# Side-chain swaps in a minibinder against a flavin reductase-like protein

The binder covered a surface of the target, a flavin reductase like domain-containing protein, made up of a helix with an exposed tryptophan, the loop after it, and neighbouring strands and loops. All structures and binding effects were computed, not measured, and may be mistaken.

Target sequence: MTITDDTFKELMKRFASGVTLITFEDDGKYSGLTVSSFCSLSMNPPLILICIDKKIPSHNSLENGSSFGVNICNSEQGKLAWDFANSNVDKNELILSLNHEVTENKVPLLTDCLASMECTIKEAYEGGDHTIFVGQIEQGNFNEESEPLIYYKSGLGDFKPN

Starting binder, 88 residues: GEAALLDLFDDFFDFWYANGGEQSSEAFAEFLDESDDRIDDLTDSDIDVLEDLMNNAEDSAGDLFDDFFDYFDDFLEYLRRRRRRRRR

Co-folded model of the target and the binder:
């Protein structure tokens, strides 16, 4: 017997997270999506992971590609996180309108985020209805003056330190 | 057109986001007052397009923003009831 979808969602709502924008190049166009299922994995080598639903179109692009960007949202980027999650938005036009750098692997990195990093895919593992992509960090930058965007109970909010 | 409907969809997200993902009846009434002319001009076909925009975004968002999509679905029901009342 498994838990219901509603119970699963209620449990996951109790785990606060940051918000990431995954960016990549696919056949001459930039694309991306919003992901909260990001985690550091290892320091040596420097690895992270992301979990991507197999049924969304970006999954195939990542599975067939070799590199992607992870862009950690700051507190002013809630609308941007929505735009990256919203398939009605042209991601190529969106990314081109943002301050960004392009790596030698053609990965767009957003330069106004809390942090941004280029990753090369090292492994992909099945995880039920998702794929776990393990990426090695090749380069990255961060902004010391900004605060993170927080995702909690299906809402976007601010970090409030003691 | 479709661009205007996408704008309404985005404005509803902005309303939802500005209220911390929770809505008082007072805040919702204010949104409705501010949007009244745009809402009055909507056809049944326009409301179907708004539903398509929601479904497209929900399909790509994974588990993100579930509460927003539930609330927008309630808004679509409100719009459909409002349309039926105005036709009478």
């Amino acid at each position: 017997m498994t838990i219901t979808d509603d119970t699963f969602k209620e449990l996951m709502k109790r785990f606060a997270s940051g918000v990431t924008l995954i960016t990549f190049e696919d056949d001459g166009k930039y694309s991306g999506l919003t992901v909260s299922s990001f985690c550091s994995l290892s320091m040596n080598p420097p690895l992270i992971l992301i979990c991507i639903d197999k049924k969304i179109p970006s999954h195939n692009s990542l599975e067939n590609g070799s590199s992607f960007g992870v862009n950690i949202c700051n507190s002013e980027q809630g609308k941007l996180a929505w735009d990256f999650a919203n398939s009605n938005v042209d991601k190529n036009e969106l990314i081109l309108s943002l301050n960004h750098e392009v790596t030698e692997n053609k990965v767009p990195l957003l330069t106004d985020c809390l942090a941004s990093m280029e990753c090369t895919i090292k492994e992909a593992y099945e995880g039920g209805d998702h794929t776990i992509f393990v990426g090695q960090i090749e380069q990255g930058n961060f902004n010391e003056e900004s605060e993170p965007l927080i995702y909690y109970k299906s809402g976007l909010g601010d970090f409030k330190p003691n | 057109g479709e661009a205007a409907l996408l704008d309404l969809f985005d404005d509803f997200f902005d309303f939802w986001y500005a209220n911390g993902g929770e809505q008082s009846s007072e805040a919702f009434a204010e949104f409705l007052d501010e949007s009244d002319d745009r809402i009055d001009d909507l056809t049944d076909s326009d409301i179907d397009v708004l539903e398509d925009l929601m479904n497209n975004a929900e399909d790509s968002a994974g588990d993100l923003f579930d509460d927003f999509f539930d609330y927008f679905d309630d808004f679509l029901e409100y719009l459909r009831r409002r349309r039926r009342r105005r036709r009478r």

At the start, binder Phe9, Phe13, Phe65, Phe68 and Phe69 surrounded target Trp82, while binder helix 3 lay along target Ala85 to Asn88. Each trial applied swaps to the reference, the best design up to that point.

## Trial 1

Relative to the starting design, Y17D+Q23F+D33S strengthened the predicted association. In binder helix 1, Tyr17 had rested on target Gly78 and Leu156, whereas Asp17 only grazed Leu156. Positions 23 and 33 made no lasting contact. Binder Asp66 and Asp67 gained backbone hydrogen bonds with target Ser154, and binder Phe13 left target Lys79. No single swap could be credited, and the variant became the reference.

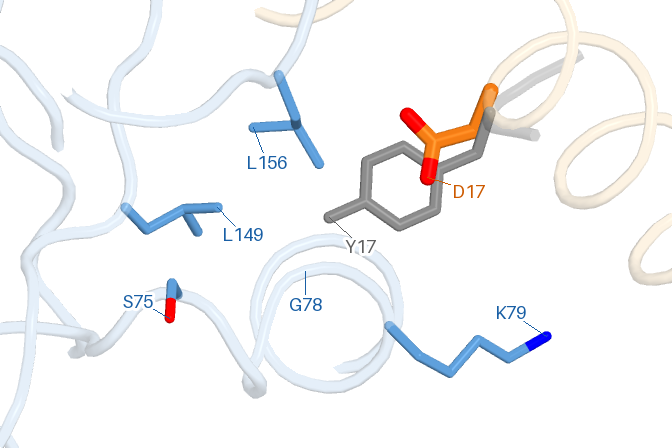
Y17D near target Gly78 and Leu156, with the old side chain gray, the new one orange and target residues blue. In every panel, a dashed line is a polar contact in that particular model; only those that persist from model to model count as bonds in the text.

## Trial 2

Introducing D10Q+S24T+S33D lowered predicted binding. Binder Asp10 had hydrogen-bonded to target Trp82, close to the like-charged Asp83. Neutral Gln10 bonded to target Trp82, Asp83 and Asn86, and positions 24 and 33 stayed off the interface. These apparently favorable contacts did not explain the decline.

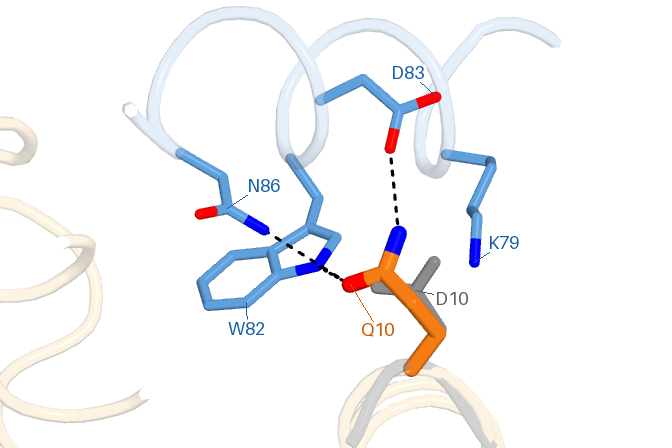
D10Q beside target Trp82, Asp83 and Asn86.

## Trial 3

With F9M+L64V+D67K, the modelled association deteriorated sharply. No reliable pose emerged. Binder Phe9 had contacted target Trp82, Leu64 had covered target Thr34 and Tyr151, and Asp67 had formed a salt bridge with target Lys13. Lost packing or repulsion between lysines could have been responsible.

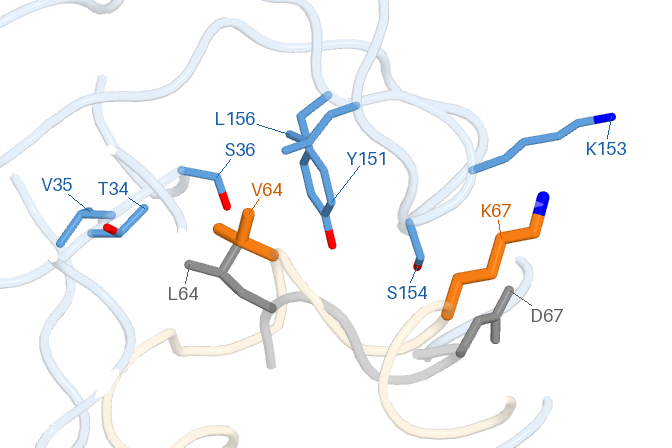
L64V+D67K with target Thr34, Tyr151 and Ser154.

## Trial 4

The F9Q+D10N+L53M variant was predicted to bind far less strongly. It could not be placed with confidence. The swaps removed a ring and a charge beside target Trp82 and altered a helix 3 contact with target Asn88. Polar glutamine was plausibly a poor substitute for phenylalanine against the tryptophan.

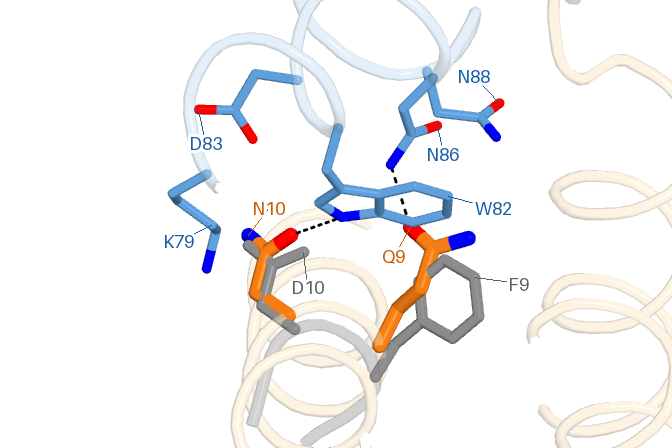
D10N+F9Q near target Trp82 and Asp83.

## Trial 5

Predicted binding after L6P+F13R+D17F was greatly reduced. The pose was uncertain. Binder Leu6 and Asp17 had only brushed the target, but proline may have disrupted helix 1, and Arg13 replaced a ring on target Trp82 with a charge.

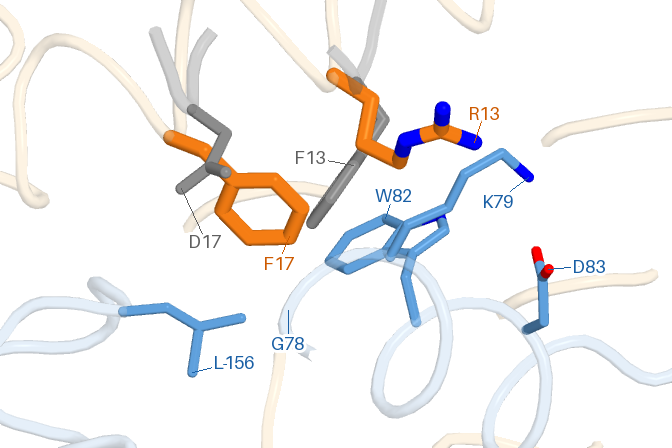
F13R+D17F near target Trp82 and Leu156.

## Trial 6

Relative to the reference, S60A+L64V+F69I greatly weakened the predicted association. No dependable pose was found. Alanine lacked the hydroxyl with which binder Ser60 had bonded to target Ala85 and Ser87. The smaller Val64 and Ile69 may also have covered target Thr34 and Trp82, respectively, less well.

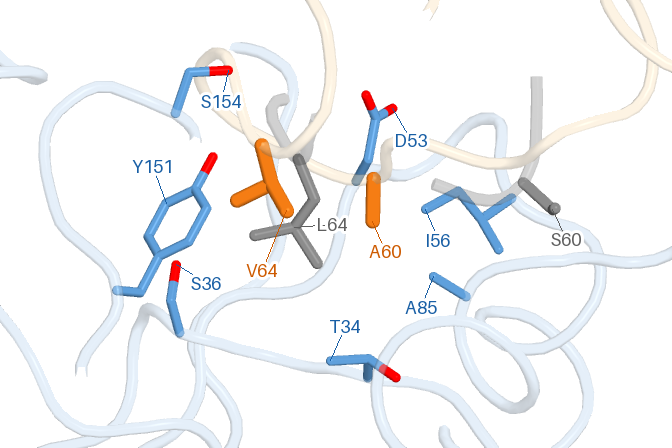
S60A+L64V laid onto the earlier design's pose, with target Thr34, Ala85 and Tyr151.

## Trial 7

Introducing F9R+A57S+D59E lowered predicted binding steeply. The binder's placement was unresolved. Arg9 put a charge where a ring had met target Trp82, and Ser57 added polarity where alanine had fitted against target Asn86. Either may have mattered, while binder Asp59 had scarcely reached target Ile56.

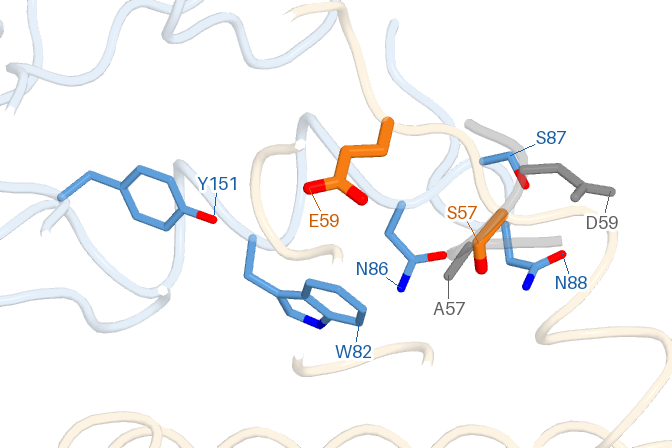
A57S+D59E near target Asn86, Ser87 and Asn88.

## Trial 8

With D14Y+D17W+D67Q, the computed association worsened markedly. Binder Tyr14 lay against target Lys79 in place of a salt bridge, and Trp17 reached target Gly78 and Leu156. Gln67 lost the salt bridge to target Lys13, and both it and binder Asp66 lost their backbone bonds with target Ser154. The added aromatic packing apparently could not offset these polar losses.

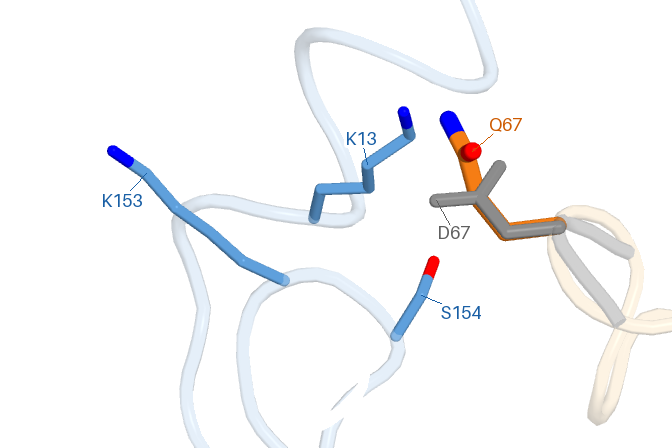
D67Q with target Lys13 and Ser154.

## Trial 9

The N56E+D59E+D66G variant was expected to bind much more weakly. It yielded no trustworthy pose. Binder Asn56 had bonded to target Ser87 and Asn88, and position 59 was peripheral. Gly66 gave up a salt bridge to target Lys9 and may have loosened helix 4.

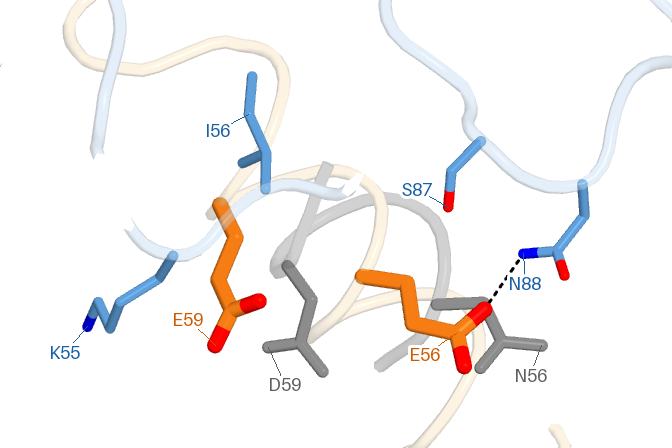
N56E+D59E near target Ile56, Ser87 and Asn88.

## Trial 10

Predicted binding after E2R+D14M+G21N was improved. Binder Met14 traded the salt bridge with target Lys79 for packing, which a lysine's long hydrocarbon stem allows. Unlike the glycine before it, loop residue Asn21 touched target Gly155 and hydrogen-bonded to the Leu156 backbone. Arg2 just reached target Asn88.

Binder Asp10 and Phe13 also gained packing on target Lys79 and Leu156, respectively. The swaps were not separable, and all were carried into the new reference.

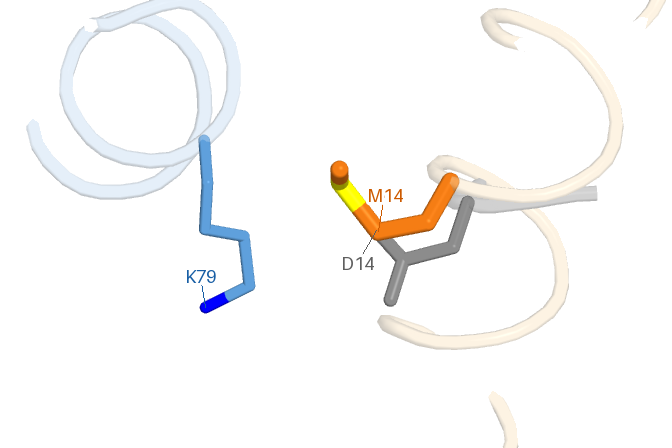
D14M beside target Lys79.

## Trial 11

Relative to the new reference, F9S+D10Y+D66Y severely weakened the modelled association. Binder Ser9 hardly reached target Trp82. Tyr10 and Tyr66 added packing but gave up salt bridges to target Lys79 and Lys9, respectively. Binder Met14 and Asn21 also lost their packing. The new rings seemed not to compensate for the lost phenylalanine and charges.

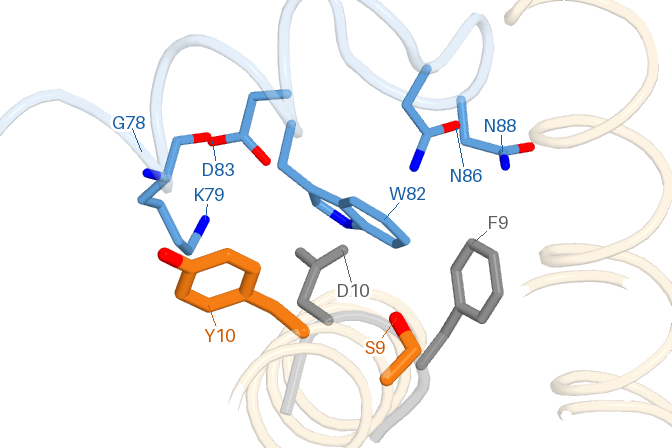
D10Y+F9S with target Gly78, Lys79 and Trp82.

## Trial 12

Introducing D17Y+L53M+N56D left predicted binding about the same, and the reference was retained. Binder Tyr17 again covered target Gly78 and Leu156, and Met53 reproduced leucine's contacts with target Asn88. Asp56 kept its backbone bond to target Ser87 but lost the bond to Asn88, which binder Arg2 now engaged. These positions appeared tolerant, although opposing effects could have cancelled.

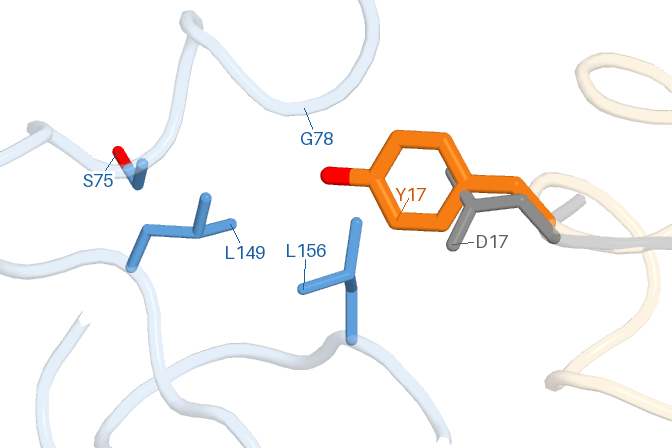
D17Y near target Gly78 and Leu156.

## Trial 13

With F9Q+T43D+N56D, the predicted association deteriorated. Binder Gln9 still touched target Trp82 and added a hydrogen bond to Asn86. Asp56 again lost the bond to target Asn88, and position 43 stayed off the interface. Since N56D had been tolerated in trial 12, the missing ring was the likelier cause, though it was not isolated.

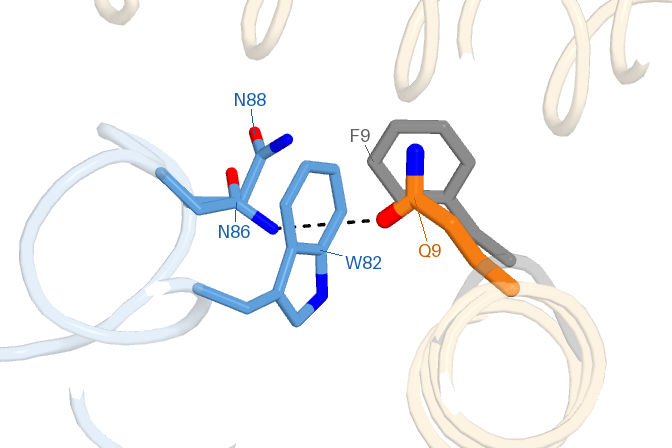
F9Q with target Trp82 and Asn86.

## Trial 14

The A57G+G62E+L64V variant was predicted to bind far less tightly. Binder Gly57 only skimmed target Asn86, Glu62 brought a like charge near target Asp53, and Val64 kept target Tyr151 but lost Thr34. Binder Asn56 and Ser60 lost hydrogen bonds to the target loop, which a new salt bridge from binder Asp59 to target Lys91 apparently did not offset.

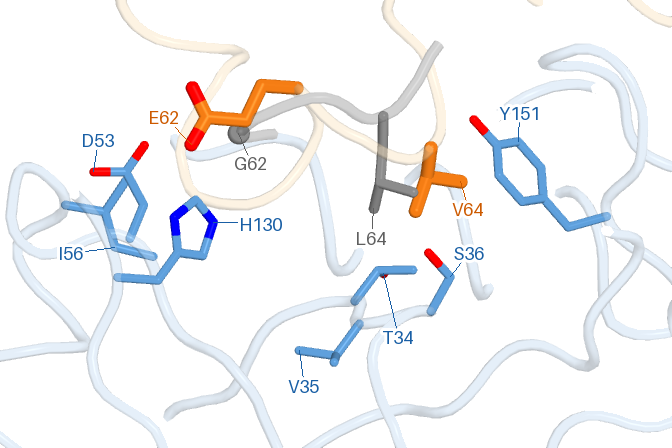
L64V+G62E with target Thr34, Asp53 and Tyr151.

## Trial 15

Computed binding after M14W+N56G+L64Y was much reduced. Binder Trp14 extended to target Gly78 and Leu156, and Tyr64 to target Val19 and Ser36. However, Gly56 lost the bond to target Asn88, binder Asp10 lost its salt bridge to target Lys79, and Asn21 left target Gly155. The bulkier rings may have displaced neighbouring contacts.

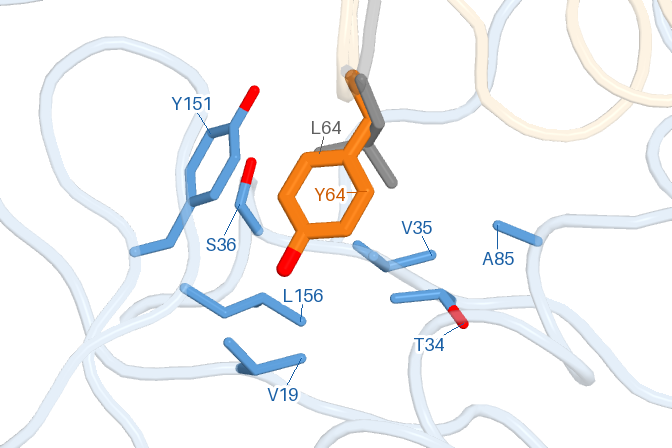
L64Y among target Val19, Thr34, Ser36 and Tyr151.

## Trial 16

Relative to the reference, L6H+S60M+L64V greatly weakened the predicted association. No pose was convincing. Binder position 6 had been marginal, but Met60 replaced a small hydrogen-bonding side chain with a long nonpolar one, and Val64 again shortened the residue facing target Thr34. Either could have disturbed the fit.

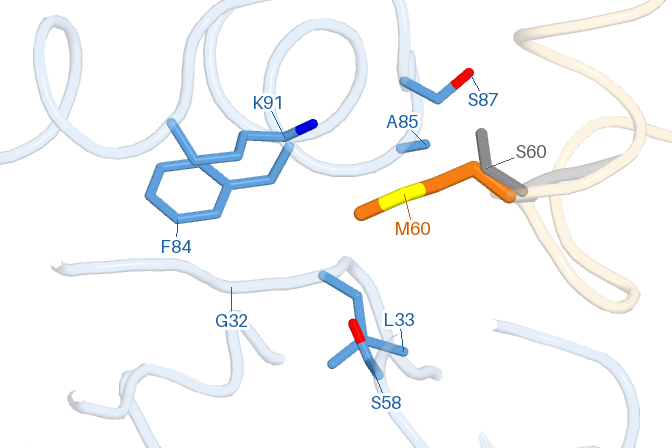
S60M near target Ala85 and Ser87.

## Trial 17

Introducing F9L+G62F+F65Y lowered predicted binding substantially. Binder Leu9 still contacted target Trp82, and Phe62 gained packing on target Asp53 and His130. Tyr65 kept its backbone bond with target Tyr151 but no longer packed against it. Binder Phe13 left target Leu156, and Ser60 lost a bond to target Ser87, suggesting a subtly disturbed fit.

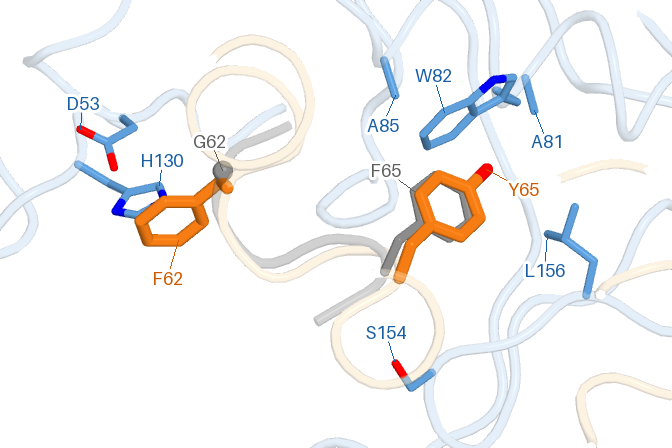
F65Y+G62F with target Asp53, Trp82, His130 and Leu156.

## Final design

The best design came from trial 10 and carried E2R+D14M+Y17D+G21N+Q23F+D33S. It was predicted to bind far better than the start, with a confidently modelled interface.

Final sequence: GRAALLDLFDDFFMFWDANGNEFSSEAFAEFLSESDDRIDDLTDSDIDVLEDLMNNAEDSAGDLFDDFFDYFDDFLEYLRRRRRRRRR

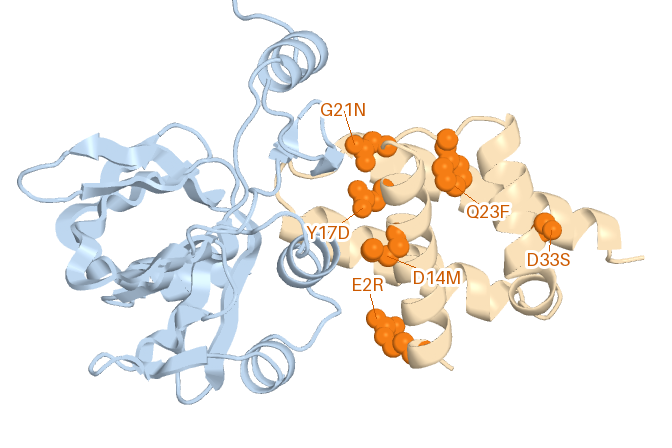
The final complex, with the target pale blue, the binder pale orange and side chains that differ from the start as orange spheres.

## What the predictions favor

Because swaps came in groups, these preferences were inferred. The predictions favored phenylalanines at binder positions 9, 13, 65, 68 and 69 around target Trp82, and a mid-sized leucine at 64 against target Thr34 and Tyr151. Every variant altering position 9 or 64 fared worse.

The target's Ala85 to Asn88 stretch suited the binder's small Ala57 and hydrogen-bonding Ser60, while target Lys79, Lys9 and Lys13 were matched by binder Asp10, Asp66 and Asp67, respectively. At the edge, binder Met14 on target Lys79 and Asn21 at the Leu156 backbone accompanied a predicted gain. Positions 17, 53 and 56 allowed some variation.

The predictions argued against polar or smaller residues around target Trp82, replacing the binder's Gly62, and trading the lysine-paired aspartates for neutral or positive side chains. Extra packing from bulky rings did not reliably improve predicted binding.